The binder covers a patch of its target where a strand and the loop leading into it lie beside helices, offering exposed backbone, nonpolar side chains and several charges. The target is a Streptomyces protein containing a resolvase/invertase-type recombinase catalytic domain, and the binder is a nanobody of 123 residues. Every structure and every effect on binding described here comes from computation, with no experiment behind it.

Target sequence: MRPPSGTPLAFIYDRCATDRKVILRLRLDACRAQAEELGWEIAGEWVDDGDNALTNDRRPAFDSMCDVMAEYGRARLVLCLVHDWDRIARDGIASSVLRRRVMLAGGHCETASGESDDHAPGALATPSVRVP

Starting nanobody: QVQLQESGGGLVQAGDSLRLSCAASGRDVDNVNMGWFRQAPGKEREFVAASTGDTIYADSVKGRFTISRNNAKNTVYLQMNSLKPEDTAVYYCVAFPKNFVPSYITPIVVRYWGQGTQVTVSS

Modelled complex:
Amino acid sequence: MRPPSGTPLAFIYDRCATDRKVILRLRLDACRAQAEELGWEIAGEWVDDGDNALTNDRRPAFDSMCDVMAEYGRARLVLCLVHDWDRIARDGIASSVLRRRVMLAGGHCETASGESDDHAPGALATPSVRVP
Amino acid sequence: QVQLQESGGGLVQAGDSLRLSCAASGRDVDNVNMGWFRQAPGKEREFVAASTGDTIYADSVKGRFTISRNNAKNTVYLQMNSLKPEDTAVYYCVAFPKNFVPSYITPIVVRYWGQGTQVTVSS
């Protein structure tokens, strides 16, 4: 049996400190709108909030997202979709660690504005920002 | 394997309450989280609520619906208060793996579906 190919499955991720629910909804809506514009399917939304949004090493929703991505990434293209790179981490080292976890789960990261760290759709040797 | 059996649907009037139940059985019942989806006529299936150790609700039902679980019976309940005609749908009990702890899910991540129970809310 041959799985469908070419249609990415997007895993929407956000982190949001306490009491920022309106901003969170706007960012999640922007991610959904981007996925719909590009014809991607959406697996769900994973959100680390409260105290979990403030750490770089304890992110239970991010951890769960990576587990689900690893399961589906065996058969289809998977990616983590965030509003902006700060949703992963503001710190560059922490961002690199978390993005590598997405890569090890079989995917890559994209932003709602179309930036991508996918370095190898058969071409790129290193991670790069997607060029329009 | 997990088998899901819903009950409690029916016809009610706007403003009424209704409680849905879903009993889970099978060898994998200890390895799943449970929840509810619904499908209104002519619409796609949409997430309603899930019990993952915490409770998660779609925005459209927050404050009106409550999910709860009886672990001894492997049963989840959906208490639906202040029902509106827009809540008319087939309600499906769902199960998905425990390591899947999303804040919102789509049908793609659902592992097991019940057969559905009709809820009709008349004005």

Residues are numbered sequentially along each chain, not by an antibody scheme. In the starting model, the binder's CDR3 runs along the target's I42 to V47 and reaches the helix bearing S64, V68, E71 and Y72. Every replacement is in the binder, and each mutant is built on the current lead, initially this starting design.

Would a mutant with P102→N and I108→T outcompete the current lead? P102 rests against the target's W46, while I108 lies against the target's L9, E41 and Y72 and hydrogen-bonds to Y72 through its backbone.

Prediction: No, it would plausibly lose. No reliable pose emerges, so the new contacts are unknown. Both replacements put polar groups where nonpolar side chains were nestled, and either could be responsible.

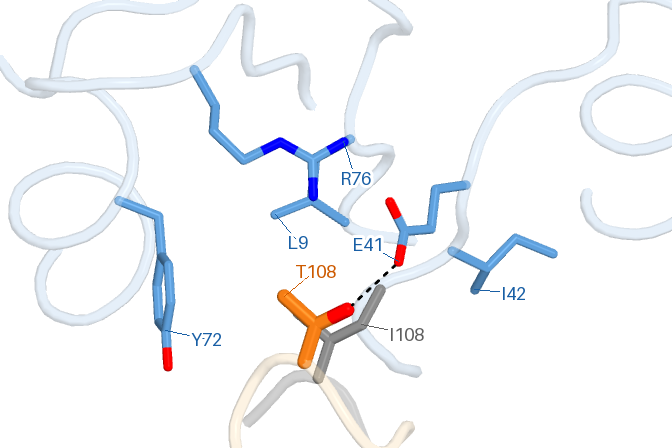
I108→T near the target's L9, E41 and Y72, with the old side chain gray, the new one orange and target residues blue. Each close-up shows one of several predicted models, with close polar atoms joined by dashes; some don't hold up in repeat predictions, and the text doesn't count them.

Would T106→V be preferred for engaging the target? T106 sits against the target's I42 and A43, hydrogen-bonding to their backbone through its hydroxyl and to A43 through its own backbone.

Prediction: No, the current lead is expected to bind far better, and the mutant cannot be placed with confidence. Valine has nearly the shape of threonine but carries a methyl in place of the hydroxyl. The likely cost is target backbone left covered without a hydrogen-bonding partner.

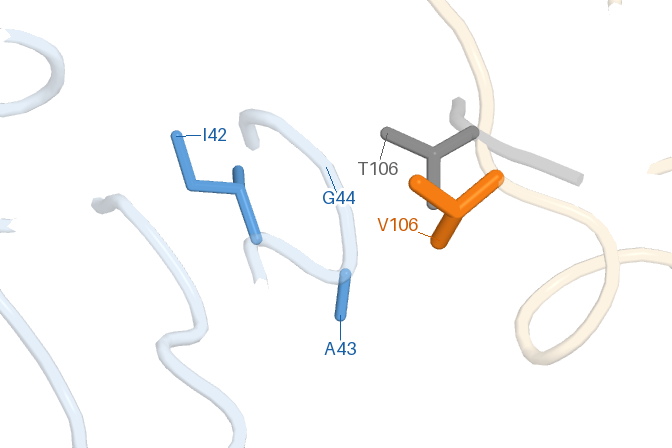
T106→V beside the target's I42, A43 and G44.

How do F100→L, P102→L and R111→G together affect the binder? F100 touches the target's V68, P102 touches its W46, and R111 forms a salt bridge with its E71.

Prediction: The mutant probably underperforms the current lead, and its pose is uncertain. The leucines stay nonpolar but change the shape presented, and glycine offers E71 no side chain. Their separate effects cannot be told apart.

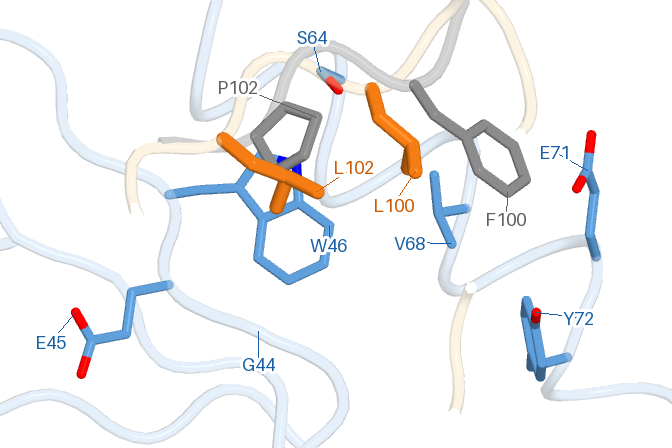
F100→L and P102→L with the target's W46, S64, V68 and Y72.

What does Y104→P do to binding strength? Y104 lies against the target's E45, and their backbones are hydrogen-bonded.

Prediction: Computed binding strength falls sharply, with no trustworthy pose. Proline has no amide hydrogen and restricts the backbone, so it probably disrupts pairing with the target's strand. Losing the tyrosine ring may add to the cost.

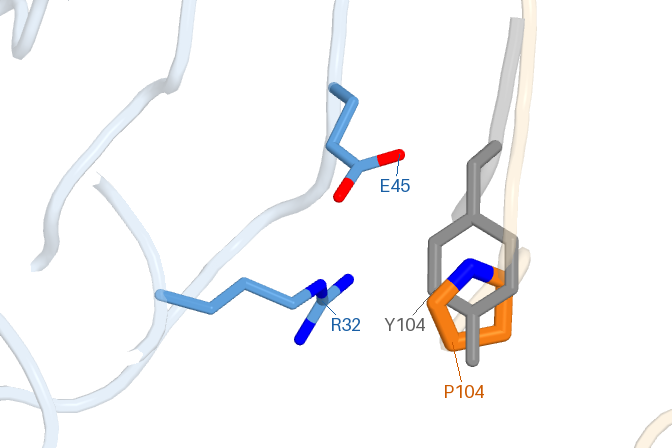
Y104→P near the target's R32 and E45.

What happens to complex formation with N99→Y and Y104→T? The backbone of N99 hydrogen-bonds to the target's S64, and Y104 pairs with and leans on the target's E45.

Prediction: Complex formation is predicted to be disfavoured, and the model settles on no clear arrangement. Both new residues can still make backbone hydrogen bonds, which points toward the side chains: perhaps added bulk at 99, perhaps the missing ring at 104.

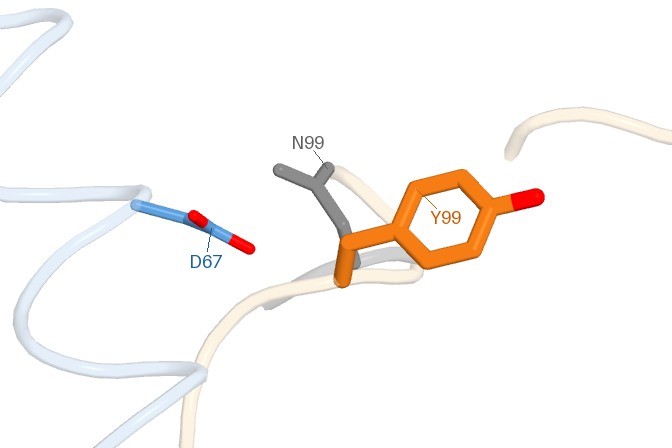
N99→Y near the target's D67, with the mutant laid onto the earlier design's pose.

Do F100→S, S103→R and V109→I bring a gain of affinity? F100 contacts the target's V68 and V109 its A43, while S103 pairs with the backbone of the target's E45 and touches V47.

Prediction: No, predicted affinity drops. Serine gives up a nonpolar contact, and the other replacements add volume along the strand and loop. Without a dependable pose, none can be singled out.

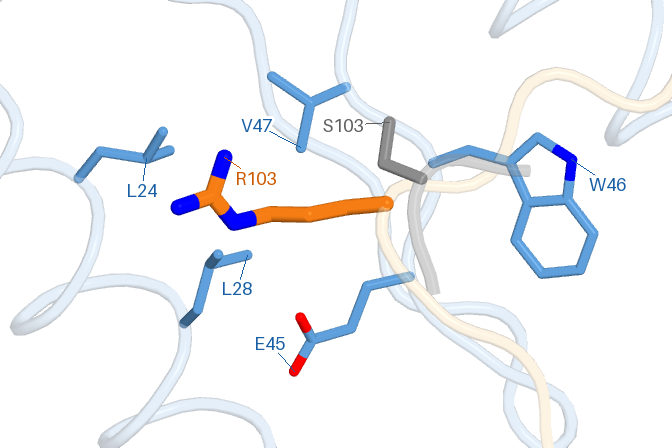
S103→R among the target's L28, E45, W46 and V47.

Would a mutant with N33→D, N99→Y and I105→L outcompete the current lead? N33, in CDR1, has no lasting target contact, N99 bonds through its backbone to the target's S64, and I105 only grazes the target's A43 and G44.

Prediction: No, it would plausibly lose, and its placement is unresolved. Tyrosine at 99 has now appeared in two weaker mutants, which casts suspicion on it, although it never appears alone.

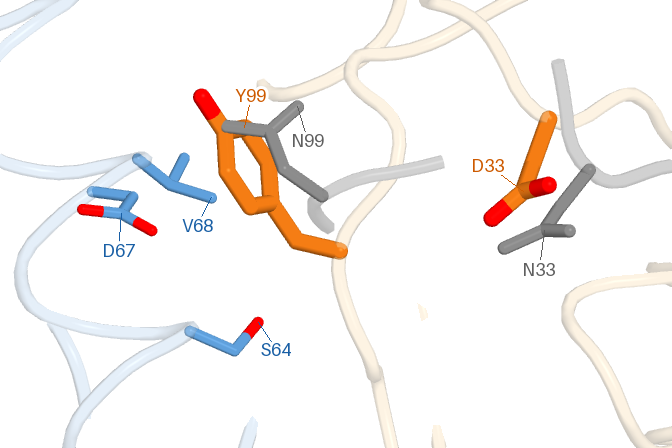
N99→Y and N33→D with the target's S64, D67 and V68.

Would I105→R be preferred for engaging the target? The isoleucine makes just that glancing contact with the target's A43 and G44.

Prediction: No, the current lead is modelled to bind far better, and the mutant finds no convincing pose. So light a contact does not explain so large a loss. Possibly a long, charged side chain fits poorly here, or isoleucine helps hold CDR3 in shape.

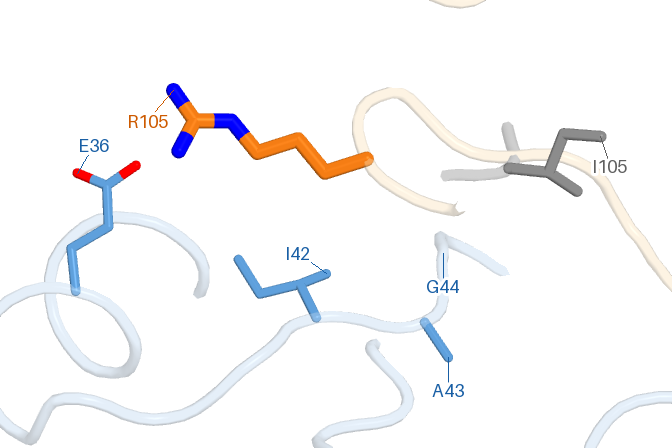
I105→R near the target's E36, I42, A43 and G44, with the mutant laid onto the earlier design's pose.

How do V101→S, Y104→E and T106→M affect the binder? V101 touches the target's S64 and hydrogen-bonds to it through the backbone, Y104 lies along the target's E45, and T106 bonds to the backbone of its I42 and A43.

Prediction: The mutant probably underperforms by a wide margin, with no reliable pose. Methionine lacks the hydroxyl at 106, as valine did, and glutamate at 104 would bring negative charge beside the target's E45. Both are plausible causes, and serine at 101 may also contribute.

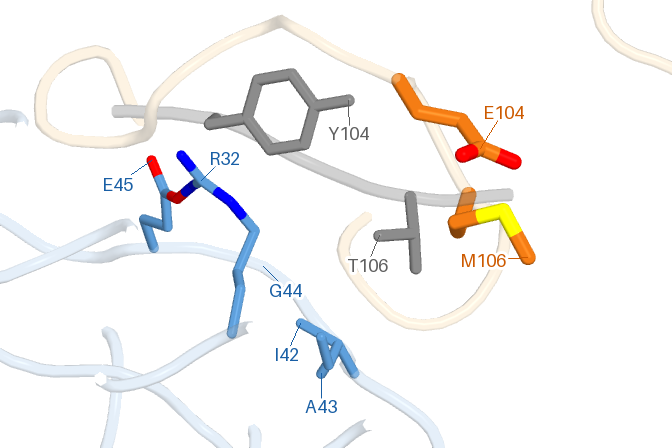
T106→M and Y104→E with the target's R32, I42, A43 and E45.

What do D59→N and S103→P do to binding strength? D59, in CDR2, forms a salt bridge with the target's R25, and S103 pairs with the backbone of the target's E45.

Prediction: Expected binding strength decreases greatly, and the pose is in doubt. Proline again enters the paired stretch, where it could break the backbone bonding, but the simultaneous loss of the salt bridge prevents a clean attribution.

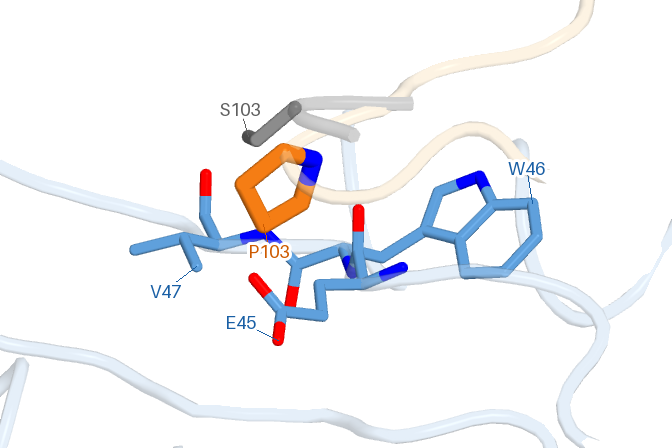
S103→P beside the target's E45, W46 and V47, with the mutant laid onto the earlier design's pose.

What happens to complex formation with V101→S, P102→R and S103→Y? These neighbours meet the target at S64, at W46, and at E45 and V47, respectively.

Prediction: Complex formation is predicted to be disfavoured, and no firm pose is found. Two nonpolar residues become polar or charged while a small one becomes bulky, so the fit of the whole segment may suffer.

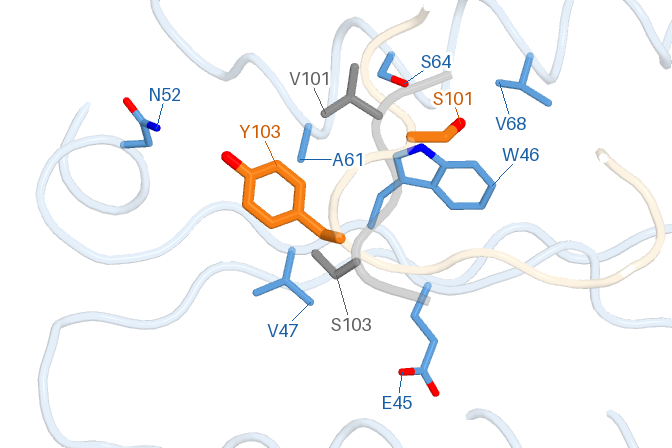
S103→Y and V101→S with the target's E45, W46, V47 and S64, the mutant laid onto the earlier design's pose.

Is D54→S a gain-of-affinity replacement? D54 lies in CDR2 and makes no persistent contact with the target.

Prediction: Yes, computed affinity improves, and this mutant becomes the current lead. S54 makes no persistent contact either, so contacts do not explain the gain. Removing a negative charge might act indirectly, through loop conformation or longer-range electrostatics.

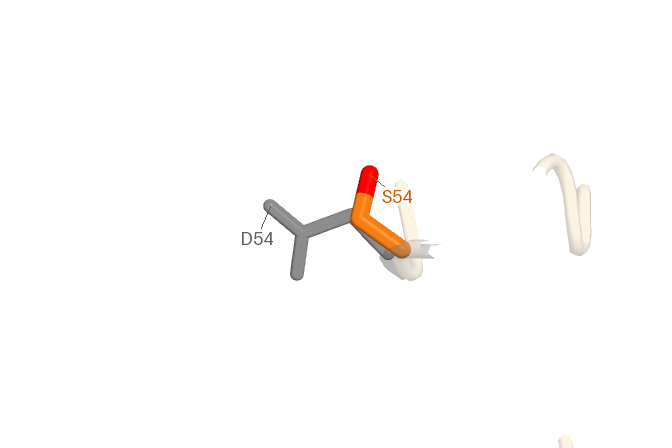
D54→S, with no target residue close enough to be drawn.

Would F100→G outcompete the current lead, which now carries S54? In this lead, F100 lies against both V68 and Y72 of the target.

Prediction: No, it would plausibly lose by a long way, and it has no credible pose. Glycine removes the ring and nothing takes its place, so nonpolar cover over this helix appears to matter. Added loop flexibility may also play a part.

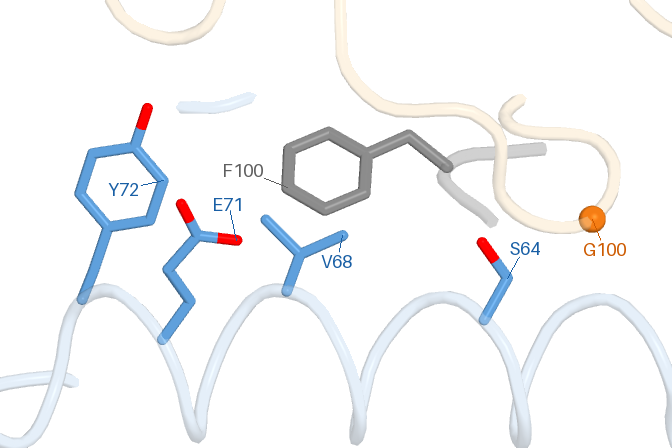
F100→G opposite the target's S64, V68, E71 and Y72, with the mutant laid onto the earlier design's pose.

Would F100→M with V109→W be preferred for engaging the target? F100 covers the target's V68 and Y72, and V109 fits against its A43 and Y72.

Prediction: No, the current lead is expected to bind far better, and the mutant's position is uncertain. Tryptophan may be too large for the space valine fills, and methionine may be a poor stand-in for a ring. The two effects are not separated.

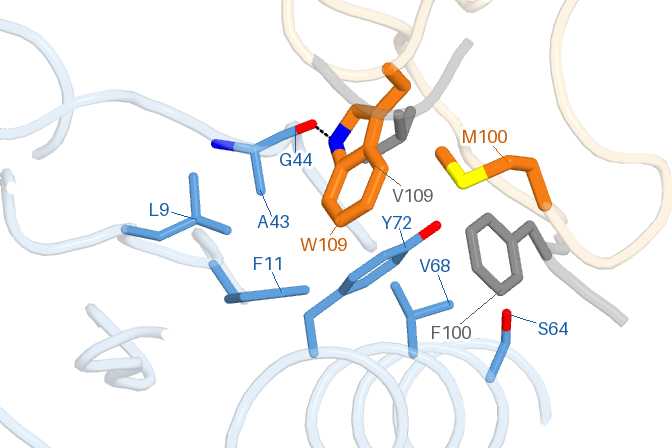
V109→W and F100→M among the target's L9, A43, V68 and Y72.

How do P102→F and R111→H affect the binder? P102 rests on the target's W46, and R111 is salt-bridged to its E71.

Prediction: The mutant probably outperforms the current lead by a wide margin, and it takes over as lead. F102 keeps the contact with W46, and H111 hydrogen-bonds to E71. Elsewhere, the target's W46 gains a hydrogen bond from the backbone of V101 and a contact with I105, while F100 loses touch with the target's Y72.

A broad aromatic ring may settle the loop around W46 in a way that asparagine, leucine and arginine did not in their mutants. Still, the gain belongs to the pair of replacements, since neither is tested alone.

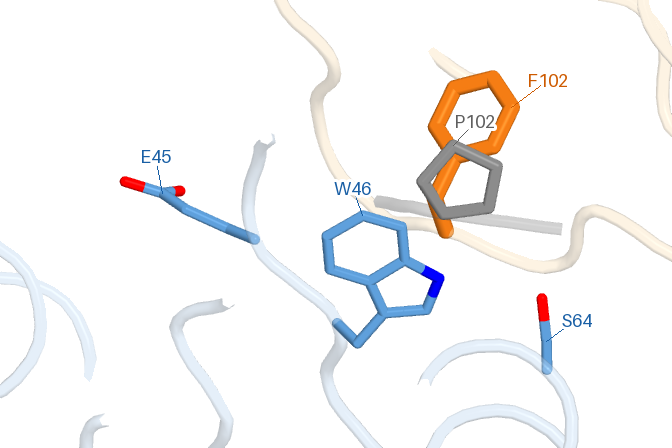
P102→F with the target's E45, W46 and S64.

What do K98→W, F100→G and S103→K do to binding strength? K98 has no steady target contact, F100 touches the target's V68, and S103 pairs with the target's E45 and touches its V47.

Prediction: Modelled binding strength increases, and this mutant becomes the current lead. W98 now lies on V68, while G100 merely brushes the target's S64 and V101 no longer rests against it. K103 keeps the backbone pairing and extends along the target's L28, E45 and V47, despite approaching the like charge of its R25.

Glycine at 100 was very costly on its own, so tryptophan has probably taken over the job of covering V68. Lysine's long carbon chain may add useful contact, although arginine here belonged to a weaker mutant with different companions. No one replacement can claim the gain.

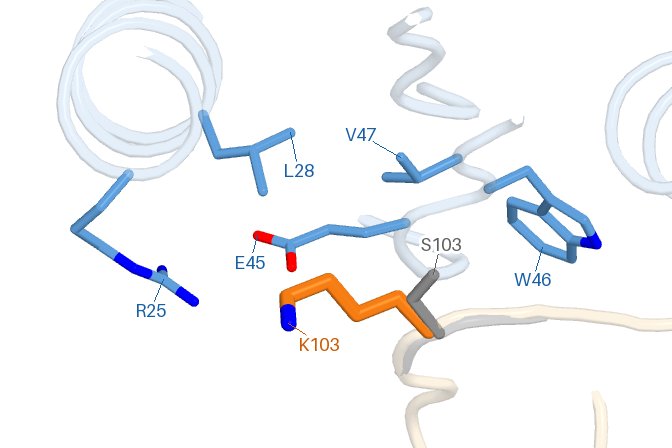
S103→K among the target's R25, L28, E45, W46 and V47.

This is the best design overall, carrying D54→S, K98→W, F100→G, P102→F, S103→K and R111→H. It is predicted to bind far better than the start, with a confidently modelled interface.

Final nanobody: QVQLQESGGGLVQAGDSLRLSCAASGRDVDNVNMGWFRQAPGKEREFVAASTGSTIYADSVKGRFTISRNNAKNTVYLQMNSLKPEDTAVYYCVAFPWNGVFKYITPIVVHYWGQGTQVTVSS

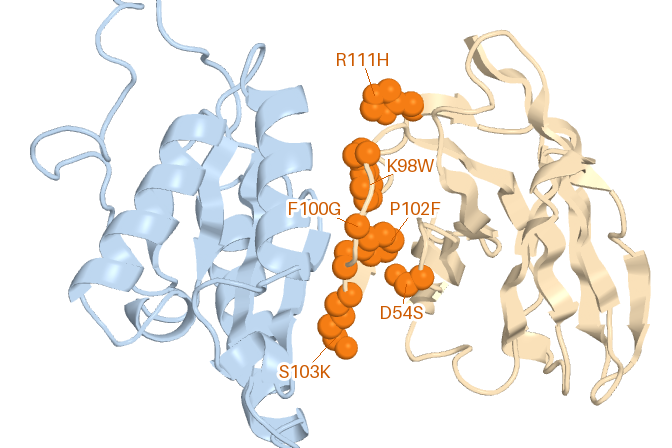
The whole final complex, with the target pale blue, the binder pale orange and side chains that differ from the start as orange spheres.

What, then, does this target want from a binder? The predictions favour a CDR3 whose backbone pairs with the target's E45 at positions 103 and 104, with tyrosine kept at 104 and threonine at 106 offering its hydroxyl to the backbone of the target's I42 and A43. They favour an aromatic ring over the target's V68, from either 100 or 98, and F102 with I105 against its W46. The best design also keeps the nonpolar I108 and V109 around the target's L9, A43 and Y72, a backbone bond from N99 to its S64, and a hydrogen-bonding partner for its E71 at 111. Away from the contacts, serine is preferred to aspartate at 54.

The predictions most clearly discourage proline at 104, arginine at 105, losing the hydroxyl at 106, and uncovering the target's V68. Proline at 103, tyrosine at 99 and tryptophan at 109 also look unpromising, though they appear only alongside other replacements.